Scientist: This site on an Acinetobacter flavin reductase mixes aromatic and aliphatic patches with exposed backbone and charged groups. How can a nanobody cover the greasy parts while satisfying the polar ones?

The target sequence is: MDIQIFRQAMSMLGAAVNVVTTDGNHGKGGFTATAVCSVSDSPATILFCLNKKNAQFDIFFNNETFAVNVLSSEHEQVSNYFGGSIAASIEDRFSIAEWKKGYNKAPVLTNSLCSIECKIVERKFLATHCIFFCEVTYIHIGNPSANLLYFNRKYHNISLDRH

The starting nanobody, numbered sequentially along its chain, is: QVQLVESGGGLVQAGDSLRLSCAASGLTFEDYAMGWFRQAPGREREFVASIDINGETFYGTDSVKGRFAISRDNAKNTMYLQMNSLKPEDTAVYYCAAKGKDHIFGGPMYWGQGTQVTVSS

The predicted pose of the binder on its target:
Amino acid sequence: MDIQIFRQAMSMLGAAVNVVTTDGNHGKGGFTATAVCSVSDSPATILFCLNKKNAQFDIFFNNETFAVNVLSSEHEQVSNYFGGSIAASIEDRFSIAEWKKGYNKAPVLTNSLCSIECKIVERKFLATHCIFFCEVTYIHIGNPSANLLYFNRKYHNISLDRH
Amino acid sequence: QVQLVESGGGLVQAGDSLRLSCAASGLTFEDYAMGWFRQAPGREREFVASIDINGETFYGTDSVKGRFAISRDNAKNTMYLQMNSLKPEDTAVYYCAAKGKDHIFGGPMYWGQGTQVTVSS
């Protein structure tokens, strides 16, 4: 399978952009993610995926609590700092936005569309990635605004309807 | 397999110039952000400069900005660091780094072995 053809196909699978965060015994970290999925609503269960060669993999693998921060149209720079920028240190990444400490200690983006605190249930290695299955422990509902999407290798905004 | 190989380091006098090169193989070069880091003995590795896939450049400290210039040649799979007006404080091992997105963000980071730059007073 040609990796470029596969990546092109995945770029057509439009996805919400998130920042997954953690702050635990093995450190503080965050990364931009589109591979976030609902697994069950009974109990509320989600997953996210992380490349084993990501610089922050050991922090996420060894911590047990996380937050999934759903990004709005205001957060393209946040997405770039946590996902693509080689220049951004962990401190620099967090400095460009406002965060609060979640109930599980994970950083929660104060102006996200919503933020989902969760705890690890199961980890599964598959090929180059680890899948983190997490039970949801708390949800921060934000004020609705335009969603940040990634499609065709570009950011897009999906506005809410007018009132 | 991804390989990043630095070259162009050496011993120079304060005020001299050097040009570092980083040759990349085993990746689609134009899809990667490229960067330089440096580490002096007893110090933490520090960010020097980077250039993204669109050619936009970023520099670490004000002392580096204006003296160093990063560039890339996608046809040759090579990134460069032009270092002018070198100071003894620039003495370090310089590392090439490459960061890409995979299909879901959060992609890998690759590092070269480093090249020594020594600036005598």

Colleague: All the structures and binding outcomes here are computed, with none measured.

Scientist: The first step is H103->E/I104->F/F105->Y, in the binder's CDR3. H103 touches target F6 and M10, I104 touches A35, C49 and H129, and F105 touches T32, T34, Y150 and Y155. Is the variant better, worse or the same?

Colleague: Better, by prediction, so it becomes the current lead. The loop appears to slide by one residue. E103 takes over target Y150 and Y155, F104 packs against R7, M10, S11 and Y150, and Y105 covers A35, C49 and H129. Binder D102 gains a salt bridge to target R7. The new arrangement probably fills the site better, though no single substitution can take credit.

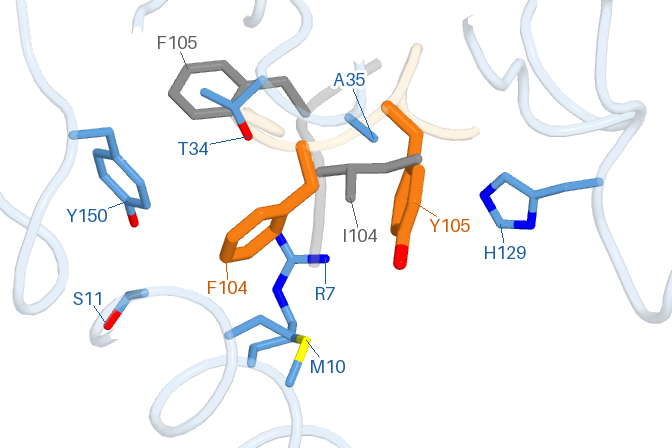
I104->F/F105->Y near target R7, M10, A35 and H129, with old side chains gray, new ones orange and target residues blue. These views use one predicted model apiece and draw its polar contacts as dashes; the discussion ignores those that don't recur across predictions.

Scientist: Next is D102->V/Y105->G, replacing that salt-bridging aspartate and the tyrosine on target C49. Which way does binding move?

Colleague: Sharply downward in the prediction. V102 moves against target Y150 and Y155, while G105 keeps only a backbone bond to N51. Losing both a charge pair and a ring's packing is the likely cost.

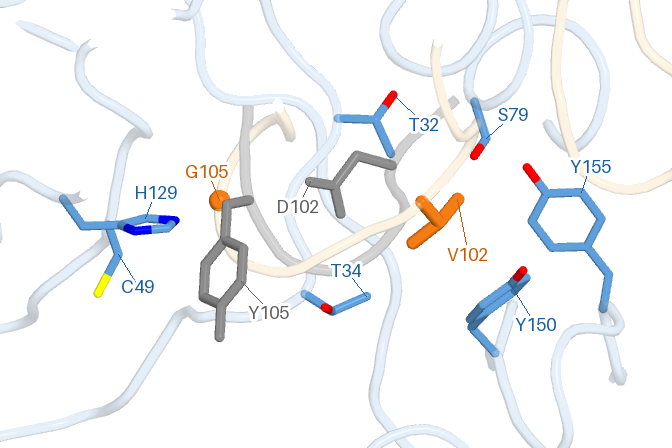
D102->V/Y105->G near target C49, H129, Y150 and Y155.

Scientist: In G35->Y/G100->K/D102->S, CDR1's G35 grazes target I86, G100 grazes G83 and G84, and D102 pairs with R7. Is this predicted to be the better binder?

Colleague: No, far worse. The binder shifts, Y35 hydrogen-bonds to target G84's backbone, and framework packing on I86 is lost. S102 has no stable partner, and K100 lies near target R7, where repulsion may contribute.

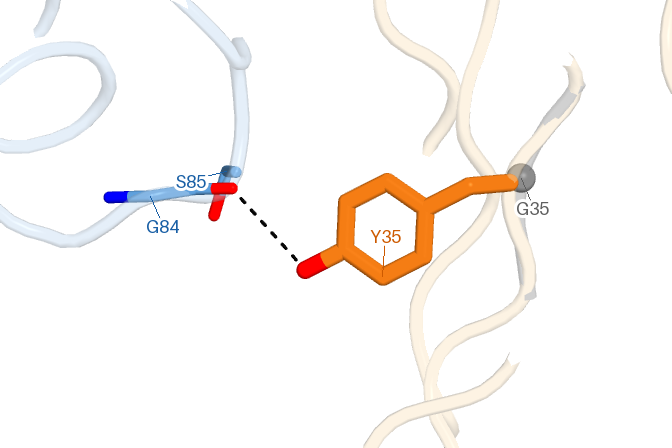
G35->Y near target G84 and S85, with the old binder overlaid on the new pose.

Scientist: Take A97->P/E103->G. A97 brushes target I86, while E103 bonds to T34 and Y150 and packs against both tyrosines. Does binding rise?

Colleague: No, predicted binding falls steeply. P97 packs on target I86, but G103 retains just one backbone bond to T34. Glycine probably leaves the tyrosines uncovered and loosens the loop.

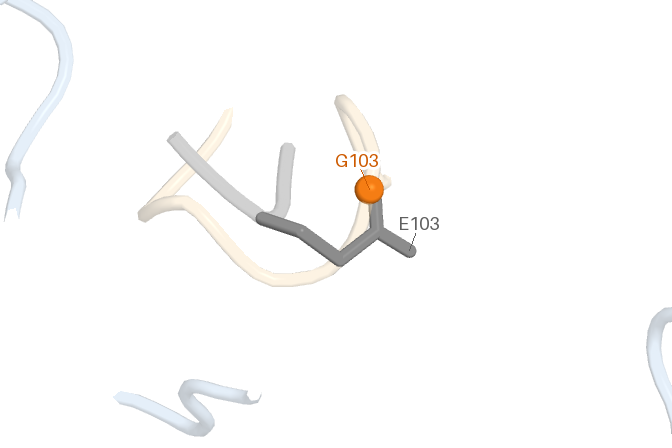
E103->G, with the old binder overlaid on the new pose and no target residue close enough to draw.

Scientist: How does A97->S/D102->T compare with the current lead? A97 lightly touches target I86, and D102 binds R7 and G83's backbone.

Colleague: It probably underperforms by a wide margin. No reliable pose emerges, so contacts cannot explain it, although threonine lacks the charge to pair with target R7.

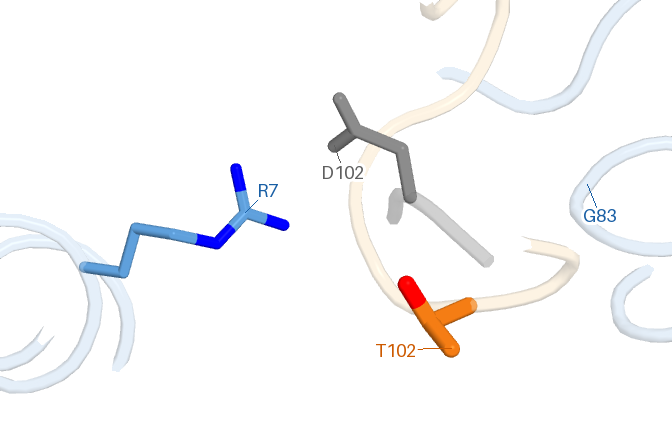
D102->T near target R7 and G83, with the variant overlaid on the earlier pose.

Scientist: Should K99->L/E103->F go into affinity maturation? K99 bonds to target G83's backbone and packs on I86, while E103 lies against Y150 and Y155.

Colleague: No, it is expected to undermine binding severely, and the placement is uncertain. Leucine cannot make lysine's side-chain hydrogen bond, and a rigid ring may fit poorly at 103.

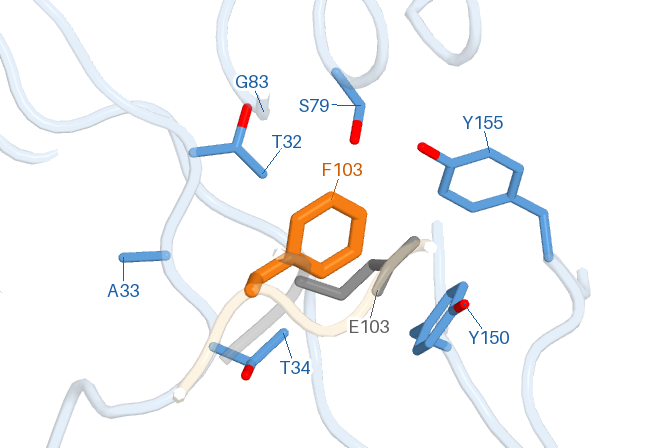
E103->F near target T32, T34, Y150 and Y155.

Scientist: Now D102->E/F104->D/G106->N. D102 pairs with target R7, F104 packs around M10, and G106 skims F31, T32 and N54. Better, worse or the same?

Colleague: Predicted to be much worse, without a dependable pose. Aspartate may suit the M10 patch poorly, and asparagine may crowd the turn, but these are guesses.

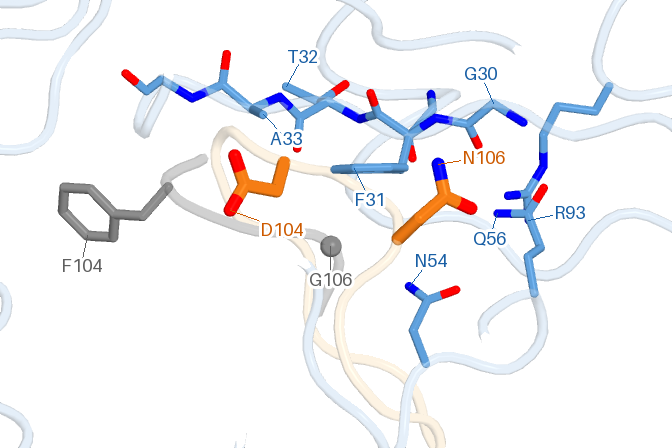
F104->D/G106->N near target F31, T32, T34 and N54, with the variant overlaid on the earlier pose.

Scientist: For K101->D/E103->F, K101 bonds to target N80 and packs on G84, and E103 meets T34 and the tyrosines. What is the direction of change?

Colleague: Strongly downward in the model, with no trustworthy pose. Both phenylalanine variants at 103 fare badly, but each carries another substitution, here a charge reversal, so the blame is unclear.

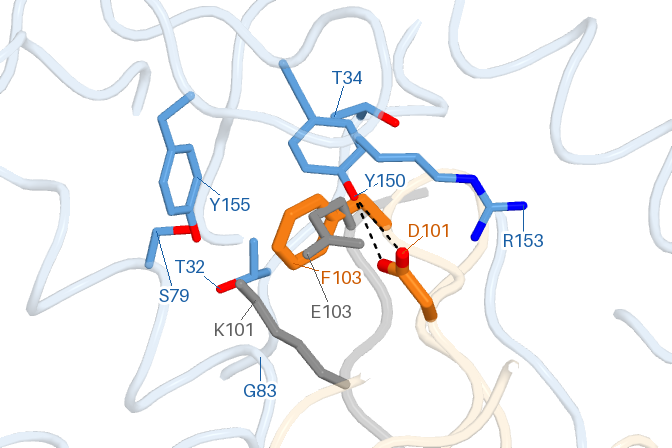
K101->D/E103->F near target T34, Y150, R153 and Y155.

Scientist: Consider G100->Q/E103->M. G100 only skims target G83 and G84, while E103 hydrogen-bonds to Y150 and packs on it and Y155. Is this the better binder?

Colleague: Yes, predicted better, and both substitutions enter the current lead. M103 gives up the bond to target Y150 but keeps the T34 backbone bonds and tyrosine packing, adding V17 and T32. A flexible, nonpolar chain plausibly suits this pocket. Q100 makes little contact, though it could help shape the loop, since binder K101 gains a backbone bond to target R7.

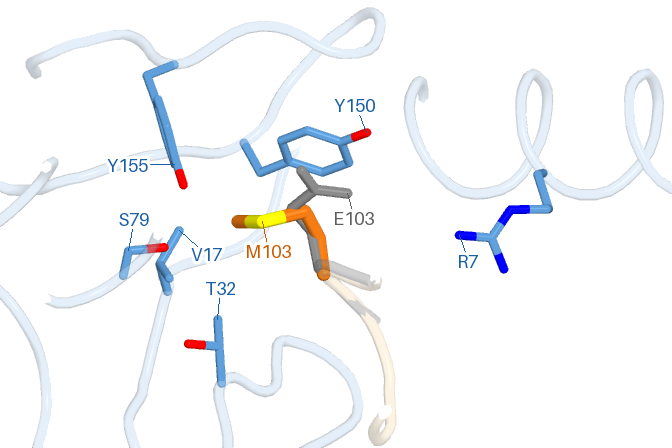
E103->M near target V17, T32, Y150 and Y155.

Scientist: Y105 covers target A35, C49 and H129, and P108 rests on N51. Does binding rise after Y105->E/P108->Q?

Colleague: No, computed binding drops a long way. E105 hydrogen-bonds to target T34 and A35 but leaves H129, Q108 meets K53, and framework contacts with I86 and A88 disappear. The new bonds probably cannot repay burying a charge and losing proline's rigidity.

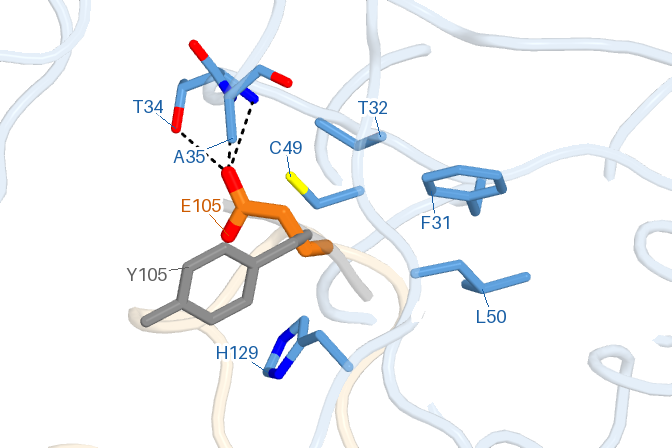
Y105->E near target T34, A35, C49 and H129.

Scientist: Evaluate K99->I/K101->D/Y105->S against the current lead. K99 holds target S85 and I86, K101 holds R7, N80 and G84, and Y105 sits on A35, C49 and H129.

Colleague: It probably underperforms badly. I99 packs on target G84, D101 bonds to Y150, and S105 bonds to H129. However, the binder moves and loses packing on I86 and A87, suggesting that these shorter side chains cannot maintain the arrangement.

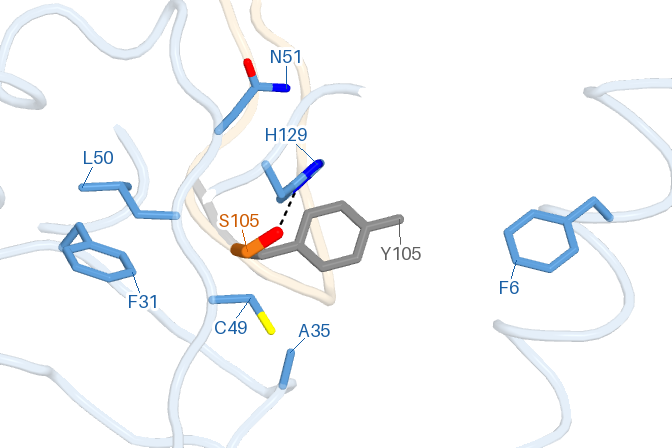
Y105->S near target C49, N51 and H129.

Scientist: Should F58->L/F104->D go into maturation? F58, in CDR2, packs on target Y81, and F104 on R7, M10, S11 and Y150.

Colleague: No, the prediction shows a large loss. The pose changes, with L58 just grazing target A87 and D104 grazing T34. Both rings' packing is gone, and a possible charge pair with R7 does not form at 104.

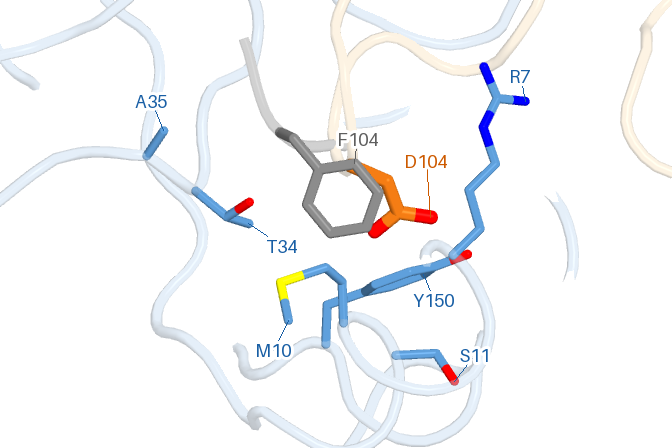
F104->D near target R7, M10, S11 and Y150.

Scientist: Then G35->F/F104->Y/Y105->K, where G35 brushes target I86, F104 covers M10, and Y105 covers A35, C49 and H129. Better, worse or the same?

Colleague: Far worse, as modelled. In a shifted pose, F35 meets target G84, S85 and A87, Y104 packs only on T34, and K105 loses C49. Bulk at 35 may push I86 away from the framework, so the hydroxyl at 104 is not necessarily responsible.

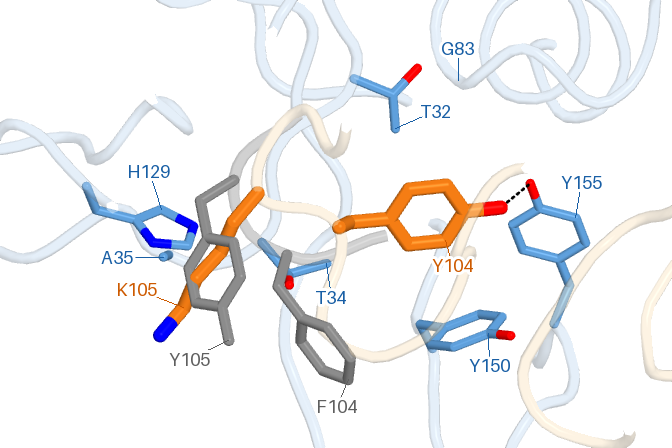
F104->Y/Y105->K near target T34, A35 and H129.

Scientist: M103->H/F104->W/Y105->D replaces the residues packing on target V17, M10 and C49, respectively. Which direction does binding take?

Colleague: Steeply downward by prediction, with no credible pose to interpret. Polarity at 103, bulk at 104 or charge at 105 could each disturb the fit.

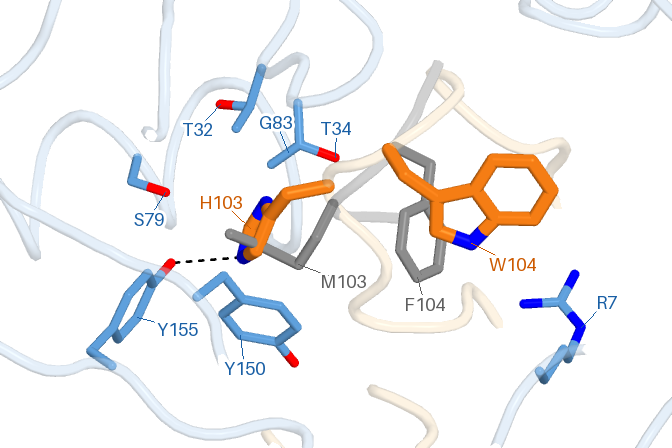
M103->H/F104->W near target R7, T34, Y150 and Y155.

Scientist: In G35->L/Y59->F/D102->N, G35 grazes target I86, CDR2's Y59 grazes A88, and D102 pairs with R7. Is this predicted to bind better?

Colleague: No, worse. L35 skims target G84, S85 and A87, F59 has no lasting contact, and N102 lies against R7 and R153 without a salt bridge. As with the other enlargements at 35, the binder shifts and loses packing on I86, which suggests crowding.

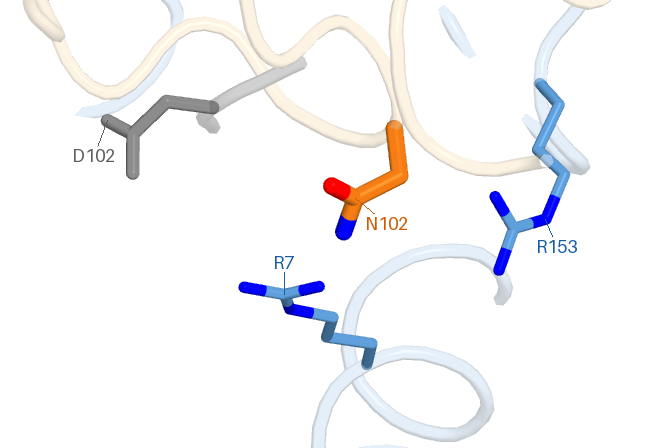
D102->N near target R7 and R153, with the old binder overlaid on the new pose.

Scientist: Which design comes out best overall?

Colleague: The one carrying G100->Q/H103->M/I104->F/F105->Y. It is predicted to bind far better than the start, with a confidently modelled interface.

Its sequence is: QVQLVESGGGLVQAGDSLRLSCAASGLTFEDYAMGWFRQAPGREREFVASIDINGETFYGTDSVKGRFAISRDNAKNTMYLQMNSLKPEDTAVYYCAAKQKDMFYGGPMYWGQGTQVTVSS

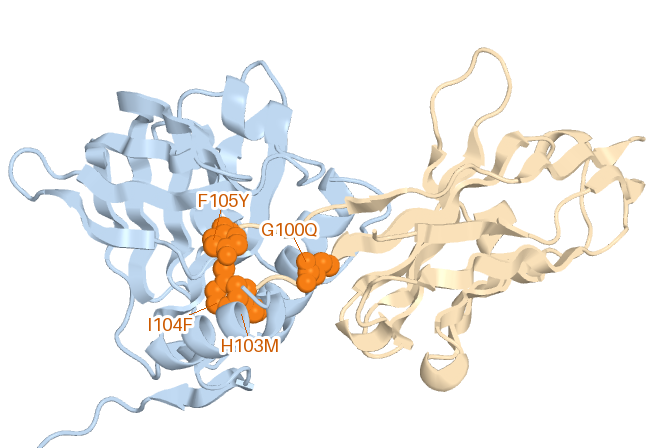
The final complex, with the target pale blue, the binder pale orange and side chains differing from the start as orange spheres.

Scientist: So what does this target want from a binder?

Colleague: The predictions favor a CDR3 that bonds to target T34, A35 and N51 through its backbone while filling three adjacent patches. That means flexible, nonpolar M103 against V17, Y150 and Y155, aromatic F104 against R7 and M10, and aromatic Y105 over A35, C49 and H129. Around them, acidic D102 pairs with target R7, while the long side chains of K99 and K101 reach S85 and N80. Binder A33, F37, F47 and S50 cradle target I86, and F58 meets Y81.

Because the substitutions come in groups, the warnings are inferences. The predictions favor keeping glycine at 35, both lysines and the aspartate at 102, and avoiding glycine or bulky rings at 103 and small or charged residues at 104 and 105.